# Side-chain substitutions in a minibinder directed against ThiS

The target is the thiamine biosynthesis protein ThiS from the Bacillus cereus group, and the binder is a helical minibinder of 94 residues.

Target sequence: MKLFLTDHLLVRLGNEVKLEDNGTFFVDVNTYKDLKNELKKYPLYTELYQEDGKLKNKYFLVLNNEVIEEEHIEKIQFNSDMELTVLLQFAGG

Starting binder sequence: SIPALPKELKRLYGKATYFFARLDRAIGVVEETGEDKKAEIDKLLKNLNATKRKMDAVLAELEALGYESETIKEYVEYFNEDAAKIAEGLALIN

In silico complex, binder last:
Amino acid sequence: MKLFLTDHLLVRLGNEVKLEDNGTFFVDVNTYKDLKNELKKYPLYTELYQEDGKLKNKYFLVLNNEVIEEEHIEKIQFNSDMELTVLLQFAGG
Amino acid sequence: SIPALPKELKRLYGKATYFFARLDRAIGVVEETGEDKKAEIDKLLKNLNATKRKMDAVLAELEALGYESETIKEYVEYFNEDAAKIAEGLALIN
């Protein structure tokens, strides 16, 4: 699967991460759980996730152009064409 | 119903934020490399405009119901700020 991050999140992957041509980060994982485990290698994980492993309330997920809740994405089997975007929520809600 | 409209507006702003982020990345690639991204940018703009039309419909309905909140004003301001940034970026790569 491919991970699309805005620039301020992208810097939290560190210097040595190889990006695709469109600036996405390829992660060879099949599930959201495995994605989170892979991200623990990077400072990005502690920026995105609470201590209990839940996504911080200030972020939201978009899978292939559709906003998706964390509980639903946990049931998705990823493939190499899927793109997950992590975005900062606007205030309130 | 009234409770459903603020939730739908939040969802539509989520989609708008996504299209803004994708537009910003595509414009940046054109600026840095000169690669032709016109087809991608046009598709993203079409999707953003469709999202804007849906947001305006929800906002009009909330106004008709007399619904008003600081959060709604923030969504409008946020959208306008990002739209201005994208317009500026598009002008630079033409």

The site on ThiS combines strands and loops. The target's strands supply the hydrophobic residues F4, F60, V62 and L87, together with the polar T85 and acidic E83. Its loops contribute T6, L19 and the segments D21 to T24, N65 to V67 and Q89 to G92.

All structures and binding effects described here are computed, and none is a laboratory measurement. Each mutant of the binder is built from the current lead, the best design up to that point, and compared with it. The starting design is the initial lead.

## 1. K10L

K10 lies in the binder's first helix. Its partners are unknown, because the starting design cannot be placed reliably on the target. The K10L mutant is predicted to lose affinity. Leucine exchanges a positive charge for a branched hydrocarbon, but this complex is also uncertain and offers no structural explanation.

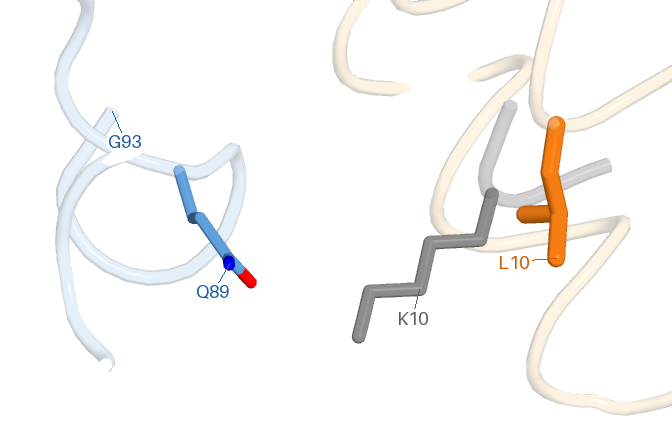
Binder substitution K10L is shown with target residues Q89 and G93, with the old side chain in gray, the new one in orange and the target's residues in blue. Throughout, dashed lines are the polar contacts of just the one model drawn; only those that persist from model to model count as bonds in the text.

## 2. Y18W

Tryptophan replaces Y18, another first-helix residue whose contacts cannot be assigned in the starting design. Of the two designs, the current lead is predicted to be the better binder. The substitution enlarges the aromatic ring and removes a hydroxyl, but without a dependable binding geometry neither change can be tied to the loss.

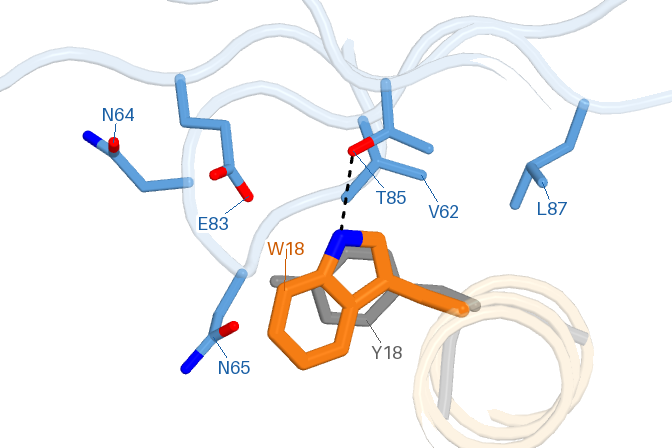
Binder substitution Y18W is shown with target residues V62, N64, N65, E83, T85 and L87.

## 3. A21Q

A21Q puts a longer, polar side chain in place of a first-helix methyl group with no established partners. In the model, this is an affinity-reducing change. Glutamine needs more room than alanine, although the mutant's position on ThiS is too uncertain to demonstrate crowding.

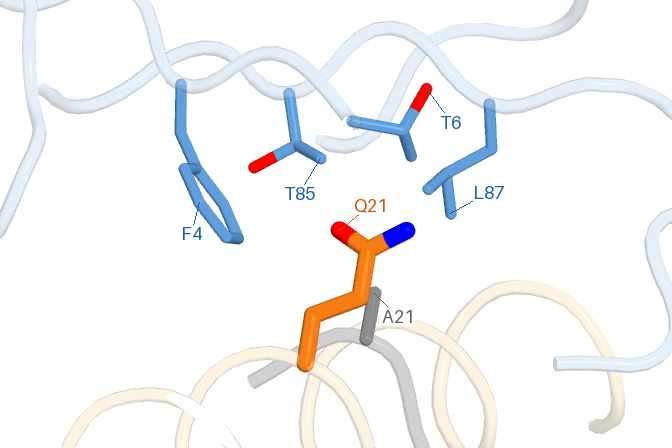
Binder substitution A21Q is shown with target residues F4, T6, T85 and L87.

## 4. Y18S

Here the binder's Y18, its contacts still undefined, is shortened to serine. Predicted binding to the target is diminished. Serine retains a hydroxyl but lacks the reach and surface of the ring, and no reliable complex emerges to show whether either matters.

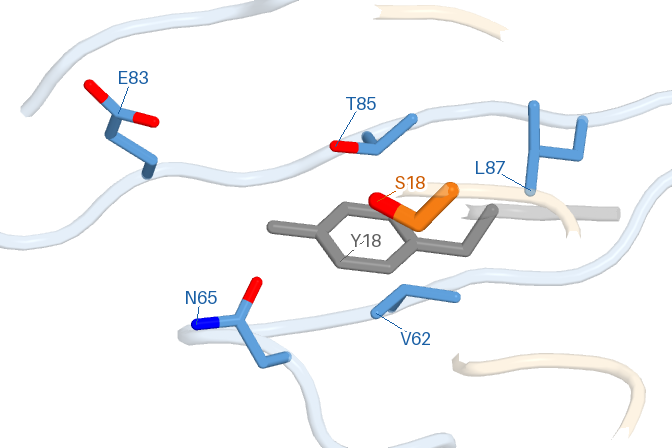
Binder substitution Y18S is shown with target residues V62, N65, E83, T85 and L87.

## 5. K15Y

K15, also in the first helix and without assignable partners, becomes tyrosine. With K15Y in place, the binder is expected to underperform the current lead. Loss of the positive charge is a possible cause, but the mutant's binding mode is unresolved.

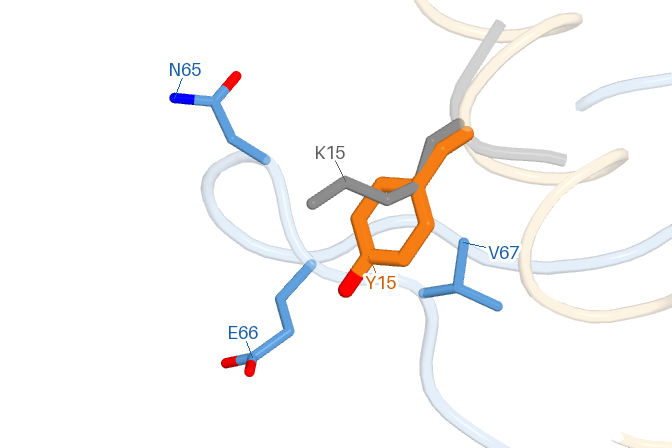
Binder substitution K15Y is shown with target residues N65, E66 and V67.

## 6. K10S

The binder's K10, whose role at the interface is unknown, is now replaced by the small, polar serine. The result is computed to be a looser binder than the current lead, again with no trustworthy placement. Since leucine and serine both fall short, lysine's charge or length may be useful here.

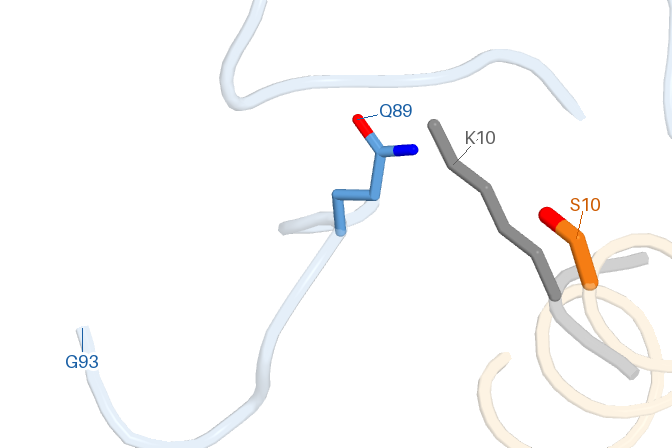
Binder substitution K10S is shown with target residues Q89 and G93.

## 7. R25S

R25 lies farther along the binder's first helix, and its contacts are likewise undetermined. The R25S mutant loses affinity in the prediction. Serine removes both the charge and most of the side chain, and the poorly defined complex cannot separate these effects.

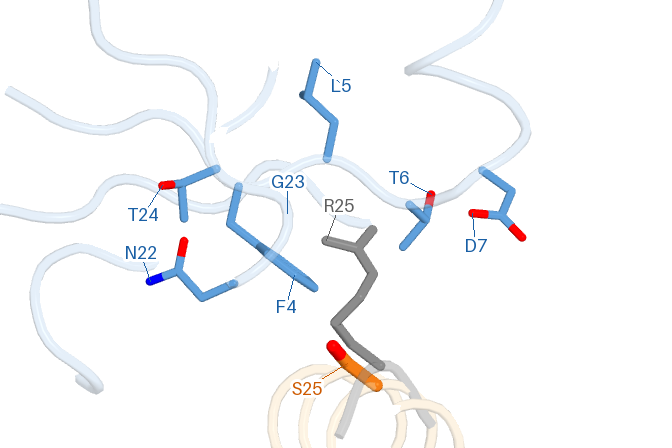
Binder substitution R25S is shown with target residues including F4, T6, N22, G23 and T24.

## 8. A21I

Isoleucine adds hydrophobic bulk at the binder's A21, for which no partners are yet established. Between this mutant and the current lead, the calculation favors the lead. No dependable contacts explain the loss, but with polar glutamine and nonpolar isoleucine both disfavored, limited space is one possibility.

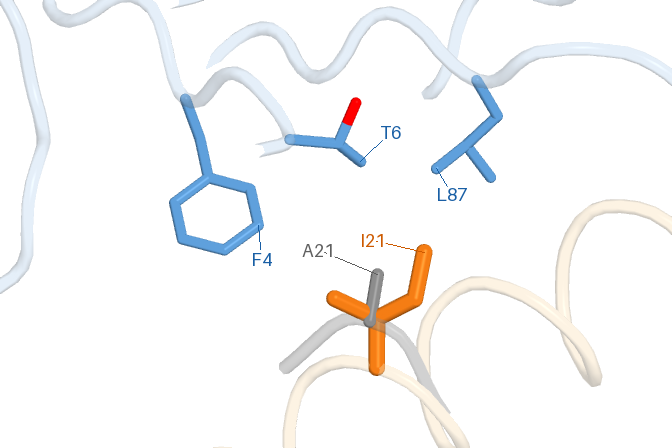
Binder substitution A21I is shown with target residues F4, T6 and L87.

## 9. R25F

R25F exchanges the binder's flexible, charged arginine, whose partners are unresolved, for an aromatic ring. For the modelled complex, this is an affinity-enhancing change.

The binder now adopts a well-defined position, with F25 resting against the target's strand residue F4 and loop residues N22 and G23. Phenylalanine probably suits this spot because it can meet another aromatic ring and lie close to a loop where glycine leaves the backbone accessible. The loss with serine suggests that the ring itself matters, beyond the removal of arginine. The R25F mutant becomes the current lead.

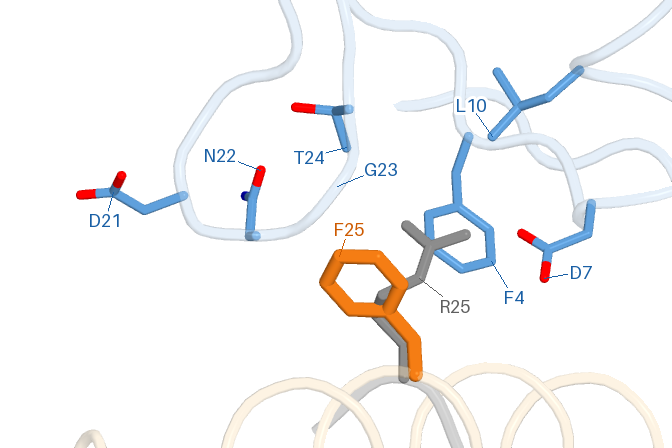
Binder substitution R25F is shown with target residues including F4, D21, N22, G23 and T24.

## 10. A83S

Here serine replaces A83, a residue of the binder's third helix that makes no persistent contact with ThiS. Predicted binding is essentially unaffected. The added hydroxyl finds no lasting partner on the target, as expected for a position outside the interface, and alanine is retained.

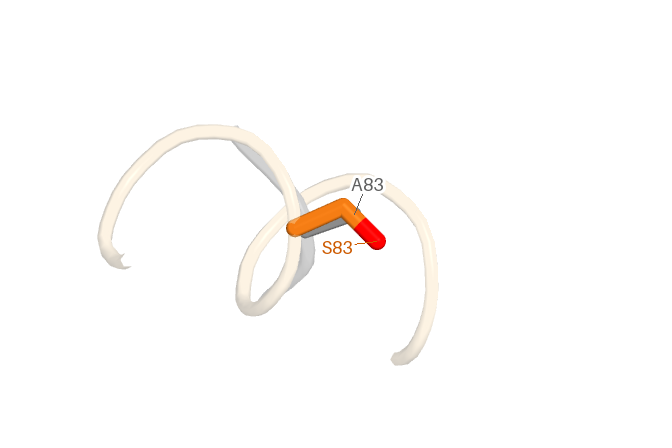
Binder substitution A83S is shown, with no target residue near enough to be drawn.

## 11. Y78V

Valine replaces the third-helix residue Y78, which lies against the target's loop residue F90. With Y78V in place, the binder roughly matches the current lead in predicted affinity. Valine also meets F90, suggesting that a smaller hydrophobic surface is enough for this contact. The lead keeps tyrosine.

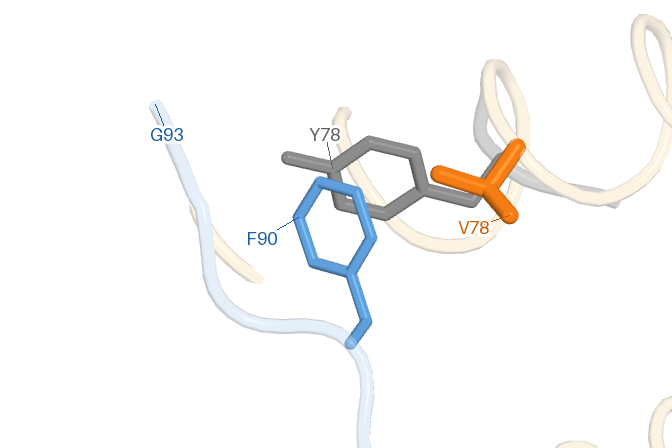
Binder substitution Y78V is shown with target residues F90 and G93.

## 12. E74Q

E74Q neutralizes a third-helix glutamate that has no stable target partner in the current lead. The resulting binder is predicted to be about as tight as the lead. Glutamine does not engage the target either, so the charge appears to matter little, and the substitution is set aside.

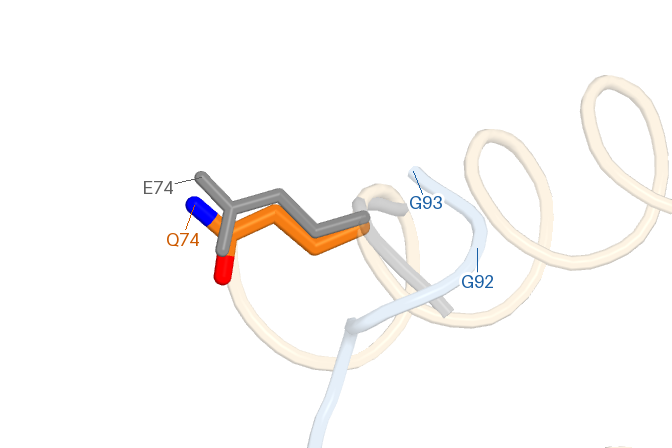
Binder substitution E74Q is shown with target residues G92 and G93.

## 13. E35K

E35K reverses the charge of a binder loop residue that has no sustained contact with the target. The mutant is predicted to gain affinity.

The new lysine forms a salt bridge with the target's D21, and the binder's nearby K37 gains a salt bridge to the same aspartate. A likely explanation is that the more positive binder loop now complements this acidic part of ThiS, allowing an unchanged neighbor to take part as well. E35K joins R25F in the current lead.

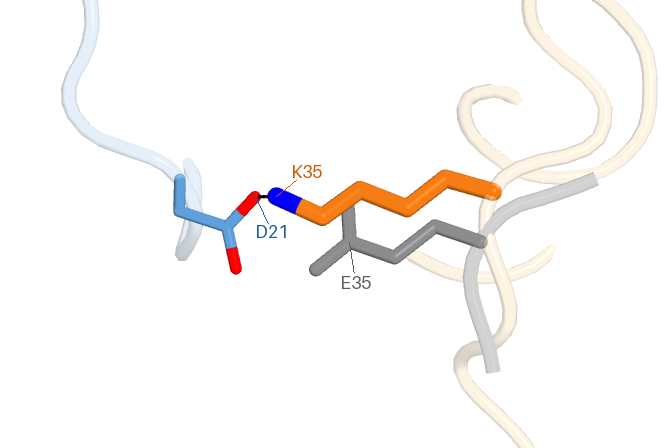
Binder substitution E35K is shown with target residue D21.

## 14. E74D

In the new lead, the binder's E74 rests against the target's F90, and E74D shortens it by a methylene group. Neither design is predicted to be clearly the better binder. Aspartate only grazes F90, and the binder's R22 loses a hydrogen bond to the backbone of the target's N22. These interactions seem to contribute little overall. The lead retains glutamate.

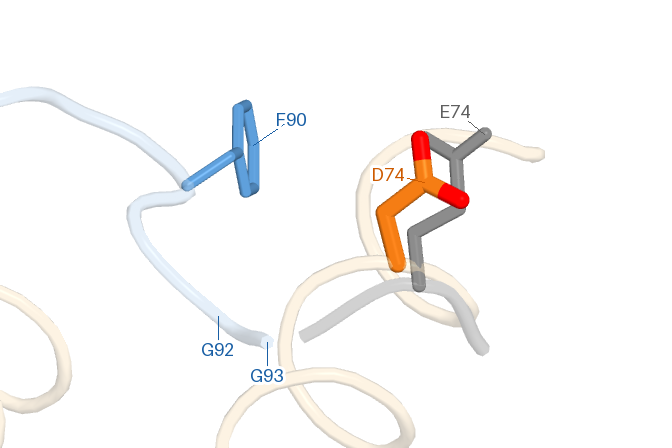
Binder substitution E74D is shown with target residues F90, G92 and G93.

## 15. A21S

A21S adds a hydroxyl to the binder's A21, which in the current lead lightly brushes the target's F4, T6 and L87. The change is computed to reduce affinity.

Serine makes the same marginal contacts, so these alone do not explain the loss. A hydroxyl may be poorly accommodated beside largely nonpolar neighbors, and serine favors a helix less than alanine does. Taken with the glutamine and isoleucine mutants of the starting design, this suggests a preference for a small, nonpolar helix former. Alanine stays.

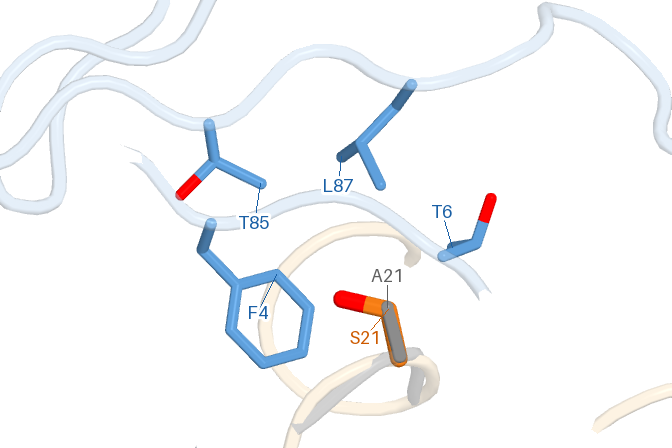
Binder substitution A21S is shown with target residues F4, T6, T85 and L87.

## 16. Y18N and E40T

Here Y18N and E40T are examined together. In the binder's first helix, Y18 lies against the target's V62, N65 and T85 and hydrogen bonds to the backbone of its N64. In the second helix, E40 sits near the similarly charged D21 of the target. Predicted binding is enhanced by the pair.

N18 keeps the contact with V62 and forms hydrogen bonds to N65 and T85, while T40 has no regular target partner. Elsewhere, the binder's F19 comes against the target's N65, and the binder's R22 gains a hydrogen bond to the target's T85 while losing the one to the N22 backbone.

The compact amide, which can both donate and accept hydrogen bonds, may fit these polar partners better than bulky tyrosine or tryptophan, while reaching farther than serine. Relief of charge repulsion at position 40 could also contribute, and this mutant alone cannot apportion the credit. Both substitutions enter the current lead.

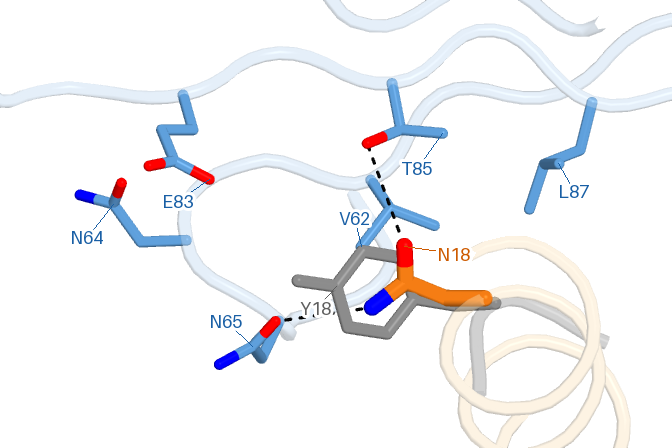
Binder substitution Y18N is shown with target residues V62, N64, N65, E83, T85 and L87.

## 17. T40E

T40E restores glutamate in place of the binder's T40, which makes no lasting target contact, and leaves N18 intact. With this reversion, the binder is expected to perform about as well as the current lead. Glutamate again approaches the target's D21, apparently at little cost. The preceding gain is therefore most plausibly due to Y18N. The lead keeps threonine.

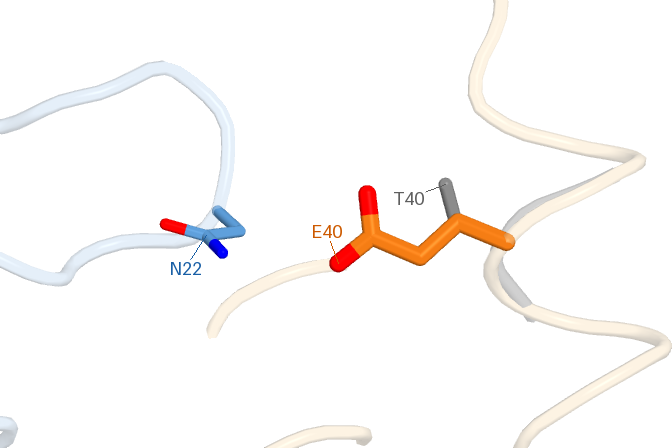
Binder substitution T40E is shown with target residue N22.

## 18. Y78F

Y78F removes the hydroxyl from the binder's Y78, which contacts the target's F90. The mutant is modelled as binding about as tightly as the current lead. Phenylalanine preserves the contact, as valine does, which implies that nonpolar surface matters more here than the hydroxyl. The substitution is not carried forward.

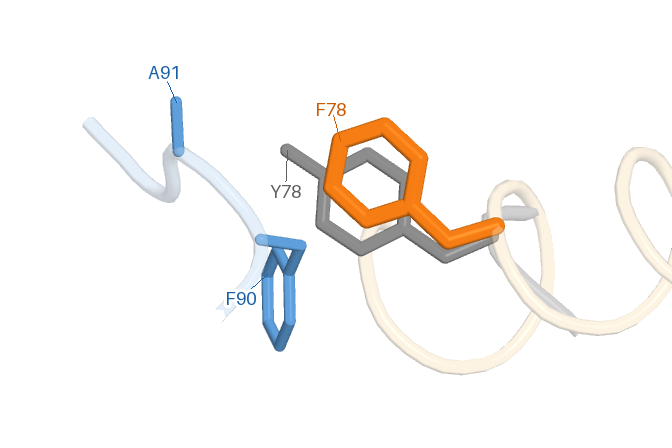
Binder substitution Y78F is shown with target residues F90 and A91.

## 19. G14P

Proline replaces G14, a first-helix residue in glancing contact with the target's F60, V62, V67 and L87. The G14P mutant is predicted to suffer a large loss of affinity.

Proline sits more firmly against F60 and V67, but the light contacts with V62 and L87 disappear. It also lacks the backbone amide hydrogen needed for regular helical bonding, so it probably distorts the helix that carries most of the interface. Closer local packing evidently need not mean a better design, and glycine is retained.

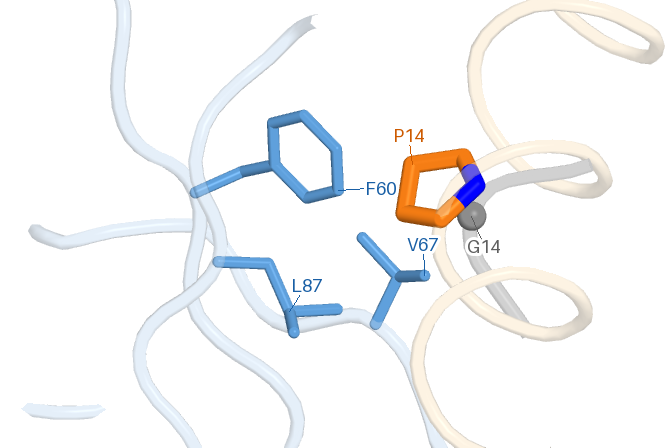
Binder substitution G14P is shown with target residues F60, V67 and L87.

## The resulting design and the preferences of the site

The best design of the series is mutant 16, which carries Y18N, R25F, E35K and E40T relative to the start. It is predicted to bind far better than the starting design, and its interface is modelled with confidence.

Final binder sequence: SIPALPKELKRLYGKATNFFARLDFAIGVVEETGKDKKATIDKLLKNLNATKRKMDAVLAELEALGYESETIKEYVEYFNEDAAKIAEGLALIN

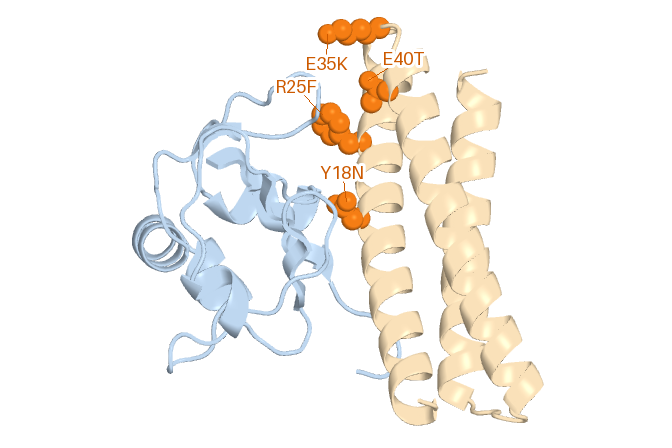
The whole final complex is shown with the target in pale blue, the binder in pale orange and the side chains that differ from the start as orange spheres.

The predictions favor a binder whose first helix carries most of the interface and matches the target's mixture of hydrophobic and polar groups. At position 25 they favor an aromatic ring, which in the final design lies against the target's F4, L19, N22 and G23. At position 18 they favor a compact amide that touches the target's V62 and hydrogen bonds to its N65 and T85. Lysine is preferred to tyrosine at position 15, plausibly because of the salt bridge to the target's E66 seen in the final complex.

Other residues of this helix contribute contacts, although no alternatives to them are compared. The binder's T17 meets the target's F60 and L87, and its F19 meets the target's N65. The binder's R22 lies against the target's F4 while forming a salt bridge with E83 and a hydrogen bond with T85.

Beyond the first helix, the predictions favor a positively charged loop facing the target's D21. In the final design, the binder's K35 forms the salt bridge and its K37 hydrogen bonds to the aspartate's backbone. Binder position 78 offers nonpolar surface to the target's F90, with tyrosine, phenylalanine and valine serving about equally, and the substitutions examined at positions 40, 74 and 83 make little difference.

The predictions disfavor leucine or serine in place of the binder's K10, tryptophan or serine at position 18, serine at position 25, and larger or more polar replacements for A21. Most strongly, they disfavor proline at position 14, where the first helix passes close to the hydrophobic surface of ThiS.